The target was a CheW-like domain-containing protein from the TACK group.

Target sequence: MPASERQIVTFYIGNVLCGIDVHQVREVVLFRNCMKLPKAPSFIEGLMNLRGQVVLVINLAELLELHNGENISKKRETKMKNIIIVDTPGLHIGFLVDQVVGVVRVPSSDIEKAPFTSQGIITGILKLNESLIMVMDAERIIDMIKESVGEVQLSAPKA

Starting binder: NKLFRELLRIFREIKDLFQNGDEAKAKELFEEAYEILEELAKEIGMNPDVVYVDALMAGLSPDEIFEALEEEEEQ

Predicted structure:
Amino acid sequence: MPASERQIVTFYIGNVLCGIDVHQVREVVLFRNCMKLPKAPSFIEGLMNLRGQVVLVINLAELLELHNGENISKKRETKMKNIIIVDTPGLHIGFLVDQVVGVVRVPSSDIEKAPFTSQGIITGILKLNESLIMVMDAERIIDMIKESVGEVQLSAPKA
Amino acid sequence: NKLFRELLRIFREIKDLFQNGDEAKAKELFEEAYEILEELAKEIGMNPDVVYVDALMAGLSPDEIFEALEEEEEQ
């Protein structure tokens, strides 16, 4: 049944429109607040208690290193952002994103495998009304967190 | 590694405190845990951020998953 149609949760990270297959998403919630973790990598936003469950909140914009410097000129607050709770085994993880737009249903054939894929987290590209949606794999994002942490810190000269 | 296991146990206590709404004590333990984390990272020659993420993923897991991870480690 999944072969002919896919349902993609779409969301913004800065000016970039992204998508994650609905099957990887448990729910979407509003970001309110989280407990900061001392000295954590910058892409770790903190811990959130969601109905008694501890959720590790990952700042996707920080993790993906914002390819467009224009994100600095956007609203720089976390107020009214969304967290996409990932449906994966293991630790409960949420992706902090700028705004969830909605869910789109498309034929699987409309999602093209990008020849320029960085091989990690992007599995395809969907064109929808002048917009390009970068379709990502939540499990690969989680794997990337374990592998690219050192590179993120080296590029973030904090005091 | 004994430091890593100690770090995991502190993260488990932090998880329990945080779930029970005791954020102030959880933050205190986090600062203590970072001292151990930094020492461990130096000892094994790894980037502290890598150790941090690894400890978070293992130590903050739900109880049933954490117990399964412990069984695999002891094997």
């Amino acid at each position: 049944m999944p072969a002919s149609e896919r349902q993609i949760v779409t969301f913004y990270i800065g000016n970039v429109l992204c998508g994650i297959d609905v099957h990887q998403v448990r729910e979407v919630v509003l970001f309110r607040n989280c407990m900061k973790l001392p000295k954590a990598p910058s892409f770790i936003e903190g811990l959130m208690n969601l109905r008694g469950q501890v959720v590790l909140v990952i700042n996707l914009a920080e993790l993906l290193e914002l390819h467009n410097g224009e994100n600095i000129s956007k609203k720089r607050e976390t107020k009214m952002k969304n967290i996409i709770i990932v449906d994966t085994p293991g630790l409960h993880i949420g992706f902090l994103v700028d705004q969830v737009v909605g869910v789109v249903r498309v034929p699987s054939s409309d999602i093209e495998k990008a020849p320029f894929t960085s091989q990690g987290i992007i599995t395809g590209i969907l064109k929808l009304n002048e917009s390009l949606i970068m379709v990502m794999d939540a499990e690969r994002i989680i794997d990337m967190i374990k592998e690219s942490v050192g590179e993120v810190q080296l590029s973030a000269p904090k005091a | 590694n004994k430091l890593f296991r100690e770090l995991l146990r502190i993260f488990r206590e932090i998880k329990d405190l945080f779930q029970n709404g005791d954020e102030a004590k959880a933050k205190e333990l986090f600062e203590e845990a970072y001292e151990i984390l930094e020492e461990l990272a130096k000892e094994i020659g790894m980037n502290p951020d890598v150790v941090y993420v690894d400890a978070l993923m293992a130590g903050l897991s739900p109880d049933e998953i954490f117990e399964a991870l412990e069984e695999e480690e002891e094997q």

All structures and outcomes here were computed rather than measured, and real binding may differ.

## Design 1

In p.Phe18Asn/p.Leu56Arg, the binder gave up Phe18, which lay against target Met35, Leu47, Met48, Asn49 and Val54, and Leu56, which met target Leu37 and Leu56. As I see it, this was a large predicted loss for binding. No reliable complex emerged, probably because polar and charged groups suited these greasy surfaces poorly.

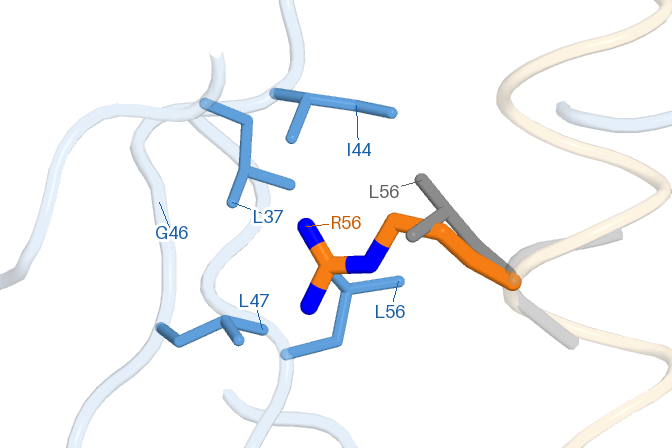
The p.Leu56Arg edit, overlaid on the parent's pose near target Leu37, Ile44 and Leu56, with the old side chain gray, the new one orange and target residues blue. In every panel, a dashed line is a polar contact in that particular model; some don't hold up in repeat predictions, and the text doesn't count them.

## Design 2

The p.Asn1Gly/p.Phe30Tyr edits changed the binder's first residue, which had no stable target contact, and Phe30, which touched target Met35, Leu37, Pro38 and Leu47. The pair was predicted to enhance affinity and became the parent. Tyr30 kept target Leu37 and Pro38 and hydrogen-bonded to the latter's backbone, as binder Tyr52 stopped doing so. The added hydroxyl may have helped, though it was not tested alone.

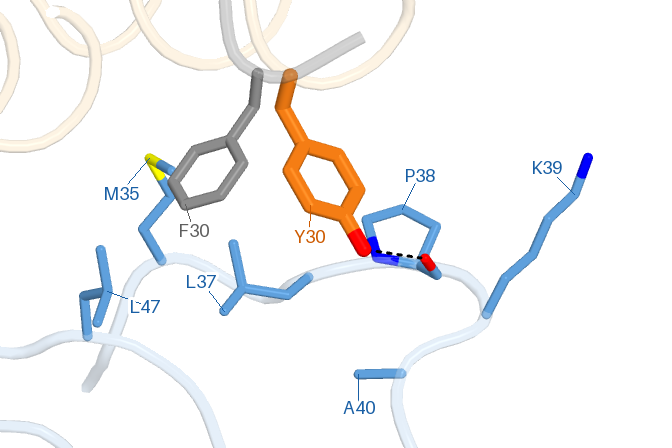
The p.Phe30Tyr edit beside target Met35, Leu37, Pro38 and Leu47.

## Design 3

With p.Tyr30Ala/p.Tyr52Phe, the binder lost that hydrogen-bonding ring, along with the hydroxyl of Tyr52, which rested on target Ala40, Pro41 and Ile44. Predicted binding was stronger, and both edits were carried forward. Ala30 touched only target Pro38, but Phe52 met target Leu37, Lys39, Ala40 and Pro41, and binder Leu56 and Leu60 regained target Leu37 and Leu47, respectively. This nonpolar repacking may have outweighed the lost bond.

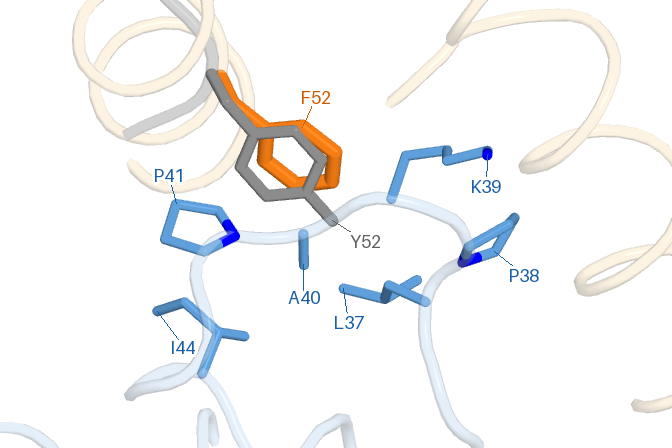
The p.Tyr52Phe edit among target Leu37, Lys39, Ala40 and Pro41.

## Design 4

Next, p.Phe18Ile/p.Ala26Ile altered two binder residues that shared target Met35, with Phe18 also covering target Leu47 to Asn49 and Val54. Modelled engagement waned sharply. Ile18 lost target Met48, while Ile26 reached nothing new. Isoleucine may have replaced the flat ring poorly, or crowded a spot that suited alanine.

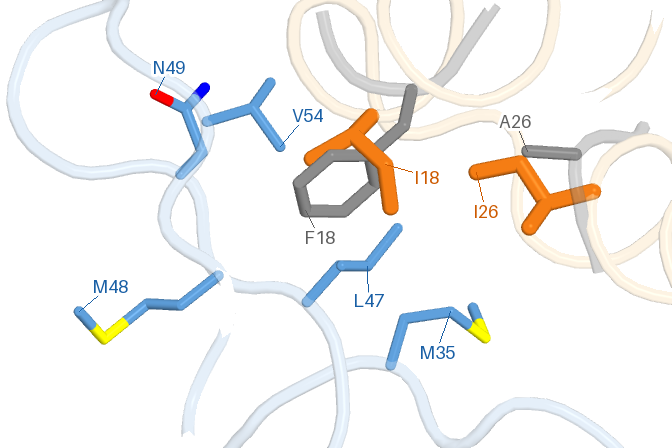
The p.Phe18Ile/p.Ala26Ile edits near target Met35, Leu47 and Met48.

## Design 5

The edits p.Phe18Asn/p.Lys27Gly/p.Tyr34Trp replaced the same binder ring, plus Lys27 on target Met35 and Tyr34 on target Lys39. Affinity was expected to fall steeply. The binder could not be placed with confidence, as in the earlier Asn18 design, which cast suspicion on that edit. Glycine could also have loosened the second helix.

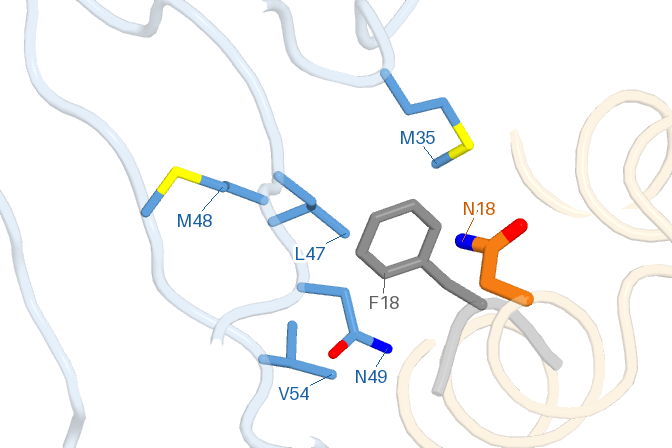
The p.Phe18Asn edit, overlaid on the parent's pose by target Met35, Leu47 and Val54.

## Design 6

Before p.Gln19Asn/p.Phe52Leu, binder Gln19 touched target Val54 and hydrogen-bonded to the backbone of target Gly52, while binder Phe52 covered target Leu37 and Lys39 to Pro41. Under these edits, predicted binding was far worse. No dependable pose was found. Asparagine may have been too short for the bond, and leucine too small to replace the ring.

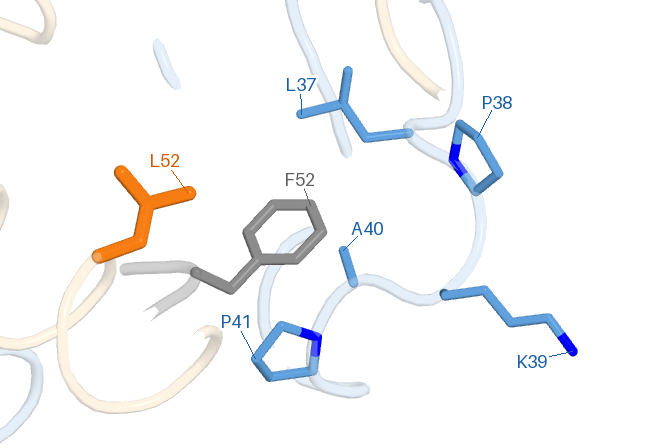
The p.Phe52Leu edit, overlaid on the parent's pose near target Leu37, Ala40 and Pro41.

## Design 7

In p.Phe18Met/p.Lys27Gln/p.Tyr34Phe, the binder positions facing the target's Leu47 strand, Met35 and Lys39 changed again. I read the result as a predicted loss for binding. Gln27 and Phe34 kept their predecessors' partners. Met18 made a backbone hydrogen bond to target Asn49 but lost target Val54, suggesting that a flexible chain covered this patch less well than a ring.

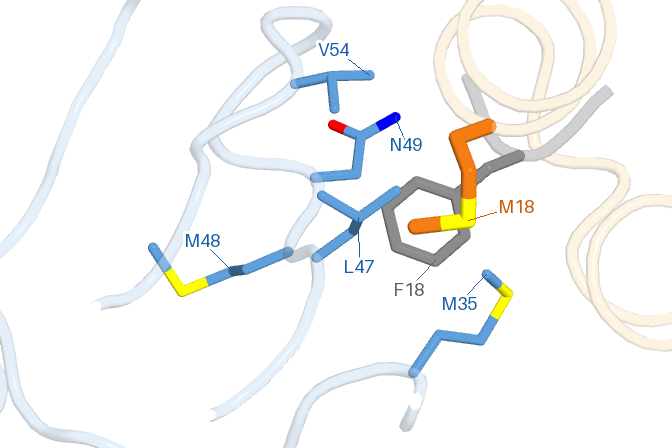
The p.Phe18Met edit beside target Met35, Leu47, Asn49 and Val54.

## Design 8

The p.Ile14Tyr/p.Phe52Leu pair enlarged binder Ile14, which only grazed target Met35 and Leu47, and shrank binder Phe52, on the target's Leu37 to Pro41 loop. It was predicted to reduce affinity greatly. A second Leu52 design thus lacked a credible pose, although bulky Tyr14 could also have disturbed the binder's packing.

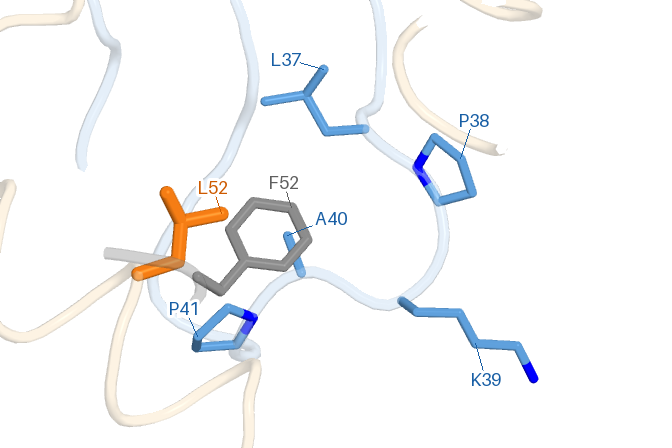
The p.Phe52Leu edit, superimposed on the parent's pose by target Leu37, Lys39 and Pro41.

## Design 9

With p.Ala30Ile/p.Leu60Met, the changes fell on binder Ala30, next to target Pro38, and binder Leu60, against target Leu47, Leu56 and Leu91. Computed binding was much weaker. The complex was too uncertain to interpret. Both replacements were hydrophobic, so shape may have mattered more than greasiness.

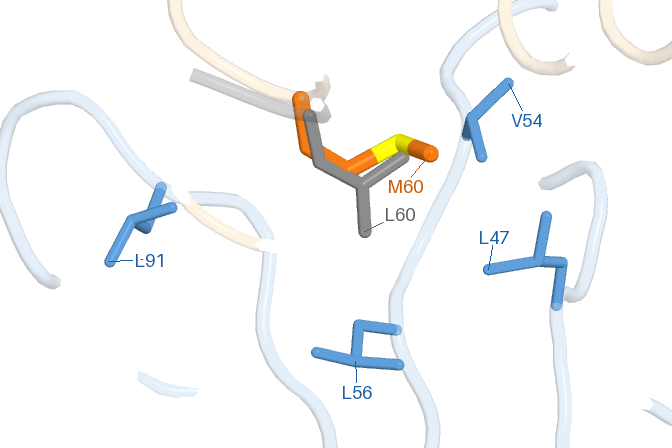
The p.Leu60Met edit near target Leu47, Leu56 and Leu91.

## Design 10

The p.Ala30Val/p.Leu60Ile edits revisited the binder residues on target Pro38 and those three target leucines. Predicted engagement dropped sharply. Val30 traded target Pro38 for Leu37, Ile60 kept only target Leu91, and binder Val53 left target Phe43. Both new side chains branched close to the backbone, which tends to suit helices poorly and may have limited their reach.

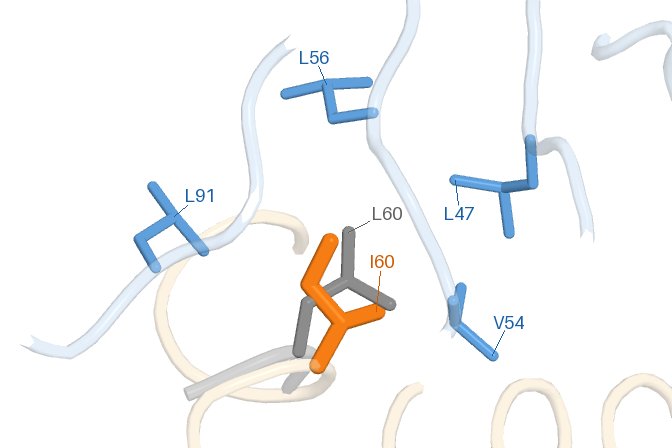
The p.Leu60Ile edit among target Leu47, Val54, Leu56 and Leu91.

## Design 11

In p.Gln19Glu/p.Pro62Asn, the binder exchanged Gln19, bonded to the backbone of target Gly52, and Pro62, a loop residue on target Gly90. Affinity was expected to decrease greatly. Glu19 kept target Val54 but lost the bond, Asn62 barely reached target Gly90, and binder Leu60 left target Leu47. Either the missing bond or a floppier loop could have been responsible.

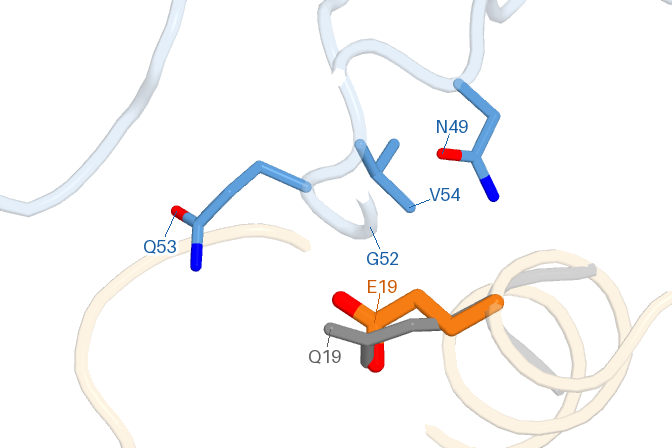
The p.Gln19Glu edit near target Asn49, Gly52 and Val54.

## Design 12

Both binder residues replaced in p.Phe52Asp/p.Leu56Trp touched target Leu37, and Phe52 also met target Lys39 to Pro41. Modelled binding was far worse. There was no convincing pose, perhaps because a charge faced a largely nonpolar surface while tryptophan demanded extra room.

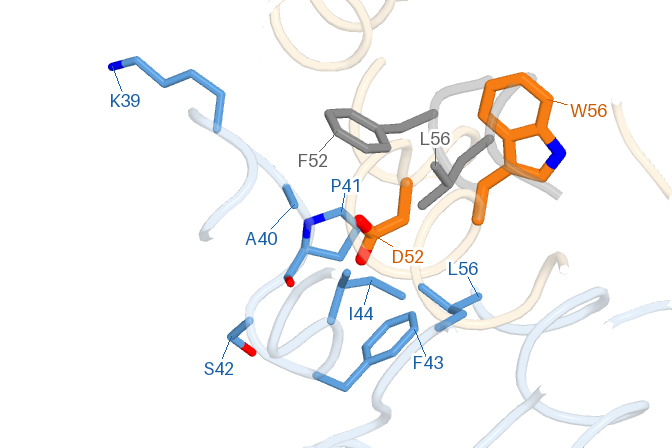
The p.Phe52Asp/p.Leu56Trp edits, overlaid on the parent's pose near target Pro41, Ile44 and Leu56.

## Design 13

The edits p.Gln19Glu/p.Ala30Tyr/p.Met46Gln changed binder Gln19, on target Gly52 and Val54, binder Ala30, on target Pro38, and binder Met46, which brushed target Gln153. To my eye this was a predicted gain for binding, and it became the parent.

Glu19 touched target Gly52, Gln53 and Val54 and hydrogen-bonded to the Val54 backbone. The backbones of binder Phe18 and Glu19 both bonded to target Asn49. Tyr30 recovered target Leu37 and the bond to the Pro38 backbone, while Gln46 only grazed target Leu154. The added bonds plausibly helped, but Glu19 had fared badly alongside Asn62, so its value may have depended on context.

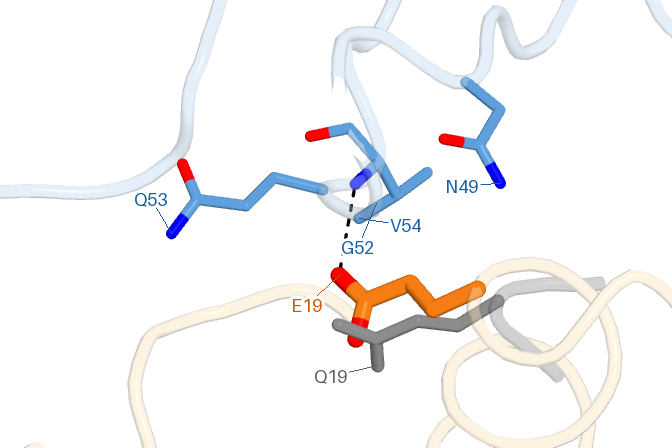
The p.Gln19Glu edit beside target Asn49, Gly52, Gln53 and Val54.

## Design 14

Next, p.Glu19Tyr/p.Tyr30Leu/p.Met57Tyr replaced those two hydrogen-bonding binder side chains and Met57, which touched target Leu91. The variant was predicted to reduce affinity greatly. Tyr57 added target Ile93 and Lys146, but Tyr19 kept only target Gly52 and Leu30 only target Leu37. The extra packing apparently could not offset the lost bonds.

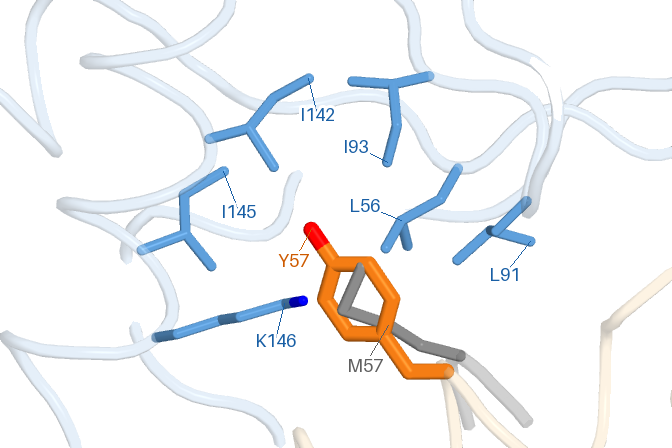
The p.Met57Tyr edit near target Leu91, Ile93 and Lys146.

## Design 15

With p.Phe18Tyr/p.Glu19Gln, two binder neighbors on target Asn49 and Val54 changed together. Predicted binding was about the same, and the parent stayed. Tyr18 kept all the ring's partners and hydrogen-bonded to the backbones of target Leu47 and Asn49. Gln19 bonded to the backbone of target Gly52 instead of Val54. One set of polar contacts seemed to substitute for another.

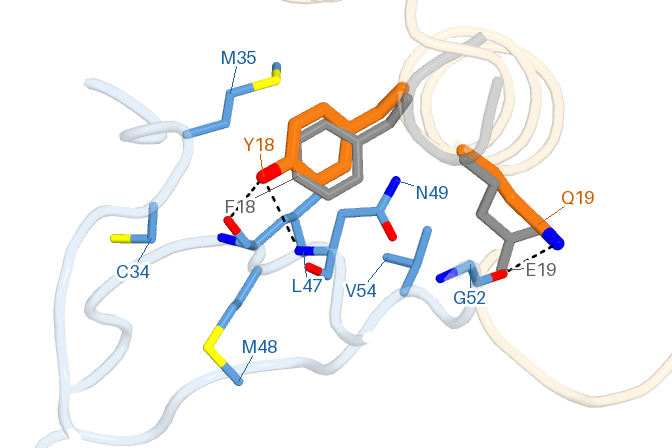
The p.Phe18Tyr/p.Glu19Gln edits by target Leu47, Asn49, Gly52 and Val54.

## Design 16

The p.Phe52Leu/p.Leu60Ala pair trimmed binder Phe52, on target Leu37, Ala40, Pro41 and Ile44, and binder Leu60, on target Leu47, Val54 and Leu91. Computed engagement waned greatly. The binder shifted, with Leu52 holding only target Ala40, Ala60 scarcely touching anything, and Glu19 losing its bond to target Val54. Two nonpolar sites were probably left underfilled.

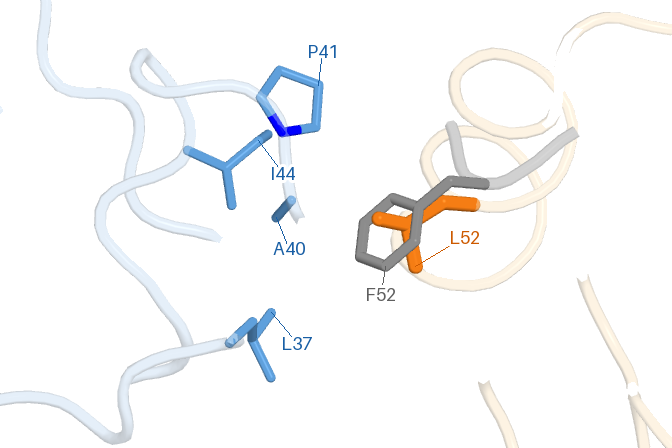
The p.Phe52Leu edit among target Leu37, Ala40, Pro41 and Ile44.

## Design 17

In p.Lys27Phe/p.Val50Ile/p.Phe52Tyr, three binder residues grew: Lys27 on target Met35, Val50 on target Val149, and Phe52 on the target's Pro41 loop. Affinity was expected to decrease. Phe27 added target Pro38 and Ile50 added target Gly150, but Tyr52 lost target Leu37 and binder Ala26 left target Met35. These mixed changes offered no clear explanation.

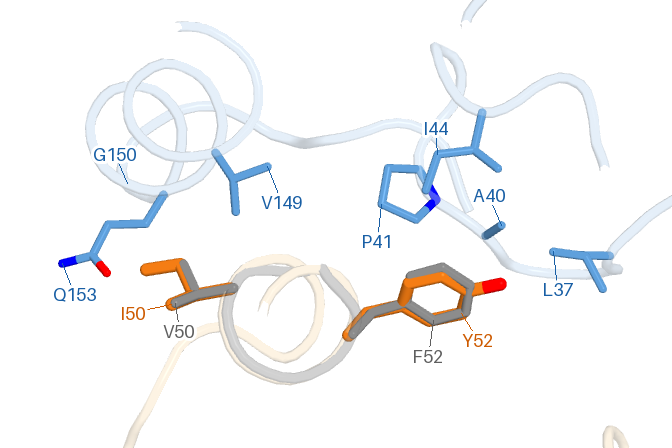
The p.Val50Ile/p.Phe52Tyr edits near target Leu37, Pro41, Val149 and Gly150.

## Design 18

The edits p.Ala26Leu/p.Asn47Asp/p.Asp49Thr altered binder Ala26, on target Met35, binder Asn47, which skimmed target Val149, and binder Asp49, on target Pro41 and Val149. Predicted binding was far worse. Leu26 kept its partner, Asp47 had no lasting contact, and Thr49 lost target Val149. Both backbone bonds to target Asn49 vanished, perhaps because the larger residue 26 nudged the first helix away.

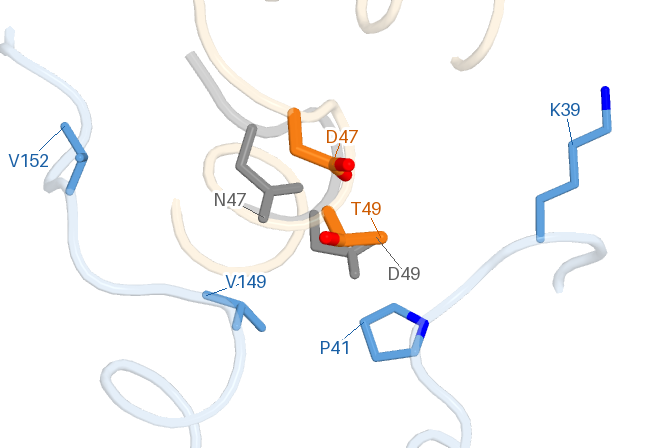
The p.Asn47Asp/p.Asp49Thr edits near target Pro41 and Val149.

## Design 19

Before p.Lys15Gln/p.Glu19Arg, both binder residues touched target Val54, and Glu19 bonded to its backbone. I took the result as a large predicted loss for binding. Both replacements still reached target Val54, but Arg19 lost that bond and the contacts with target Gly52 and Gln53. Binder Phe18 also lost its bond to target Asn49. Long, positively charged arginine probably fitted this strand edge poorly.

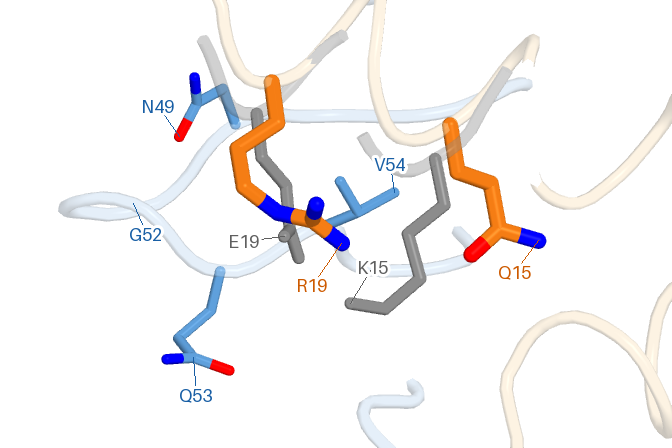
The p.Lys15Gln/p.Glu19Arg edits beside target Asn49, Gly52, Gln53 and Val54.

## What the predictions favored

The best was design 13, which differed from the start by p.Asn1Gly/p.Gln19Glu/p.Phe30Tyr/p.Met46Gln/p.Tyr52Phe. Its interface was modelled with confidence, and its predicted binding was far stronger than the starting binder's.

Final binder: GKLFRELLRIFREIKDLFENGDEAKAKELYEEAYEILEELAKEIGQNPDVVFVDALMAGLSPDEIFEALEEEEEQ

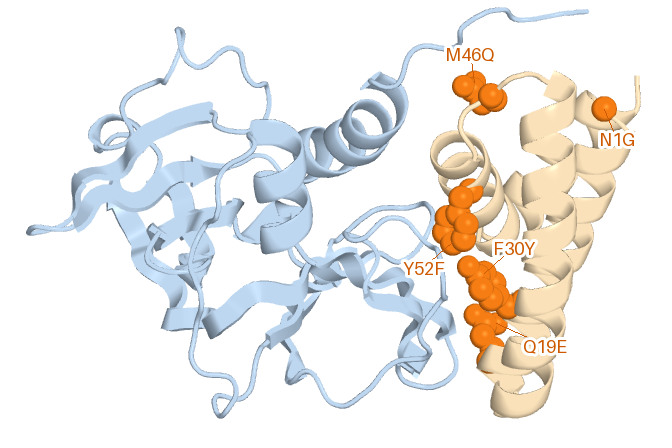
The final complex, with the target pale blue, the binder pale orange and side chains that differ from the start as orange spheres.

Edits always came in groups, so each preference was an inference. The predictions favored two aromatic anchors on the binder: phenylalanine or tyrosine at 18, over target Met35, Leu47 and Val54, and phenylalanine at 52, against target Leu37, Ala40, Pro41 and Ile44. Binder Leu56 and Leu60 covered the target's leucine-rich surface, with Met57 and Pro62 on target Leu91 and Gly90, and Val50 and Val53 on the target helix bearing Val149.

The favored polar groups reached exposed target backbone: glutamate or glutamine at binder position 19 for target Gly52 to Val54, and tyrosine at 30 for target Pro38, although Ala30 also served alongside Phe52.

The predictions argued against nonaromatic residues at binder positions 18 and 52, replacing Leu56, Leu60 or Pro62, enlarging Ala26, valine, isoleucine or leucine at 30, and asparagine, tyrosine or arginine at 19.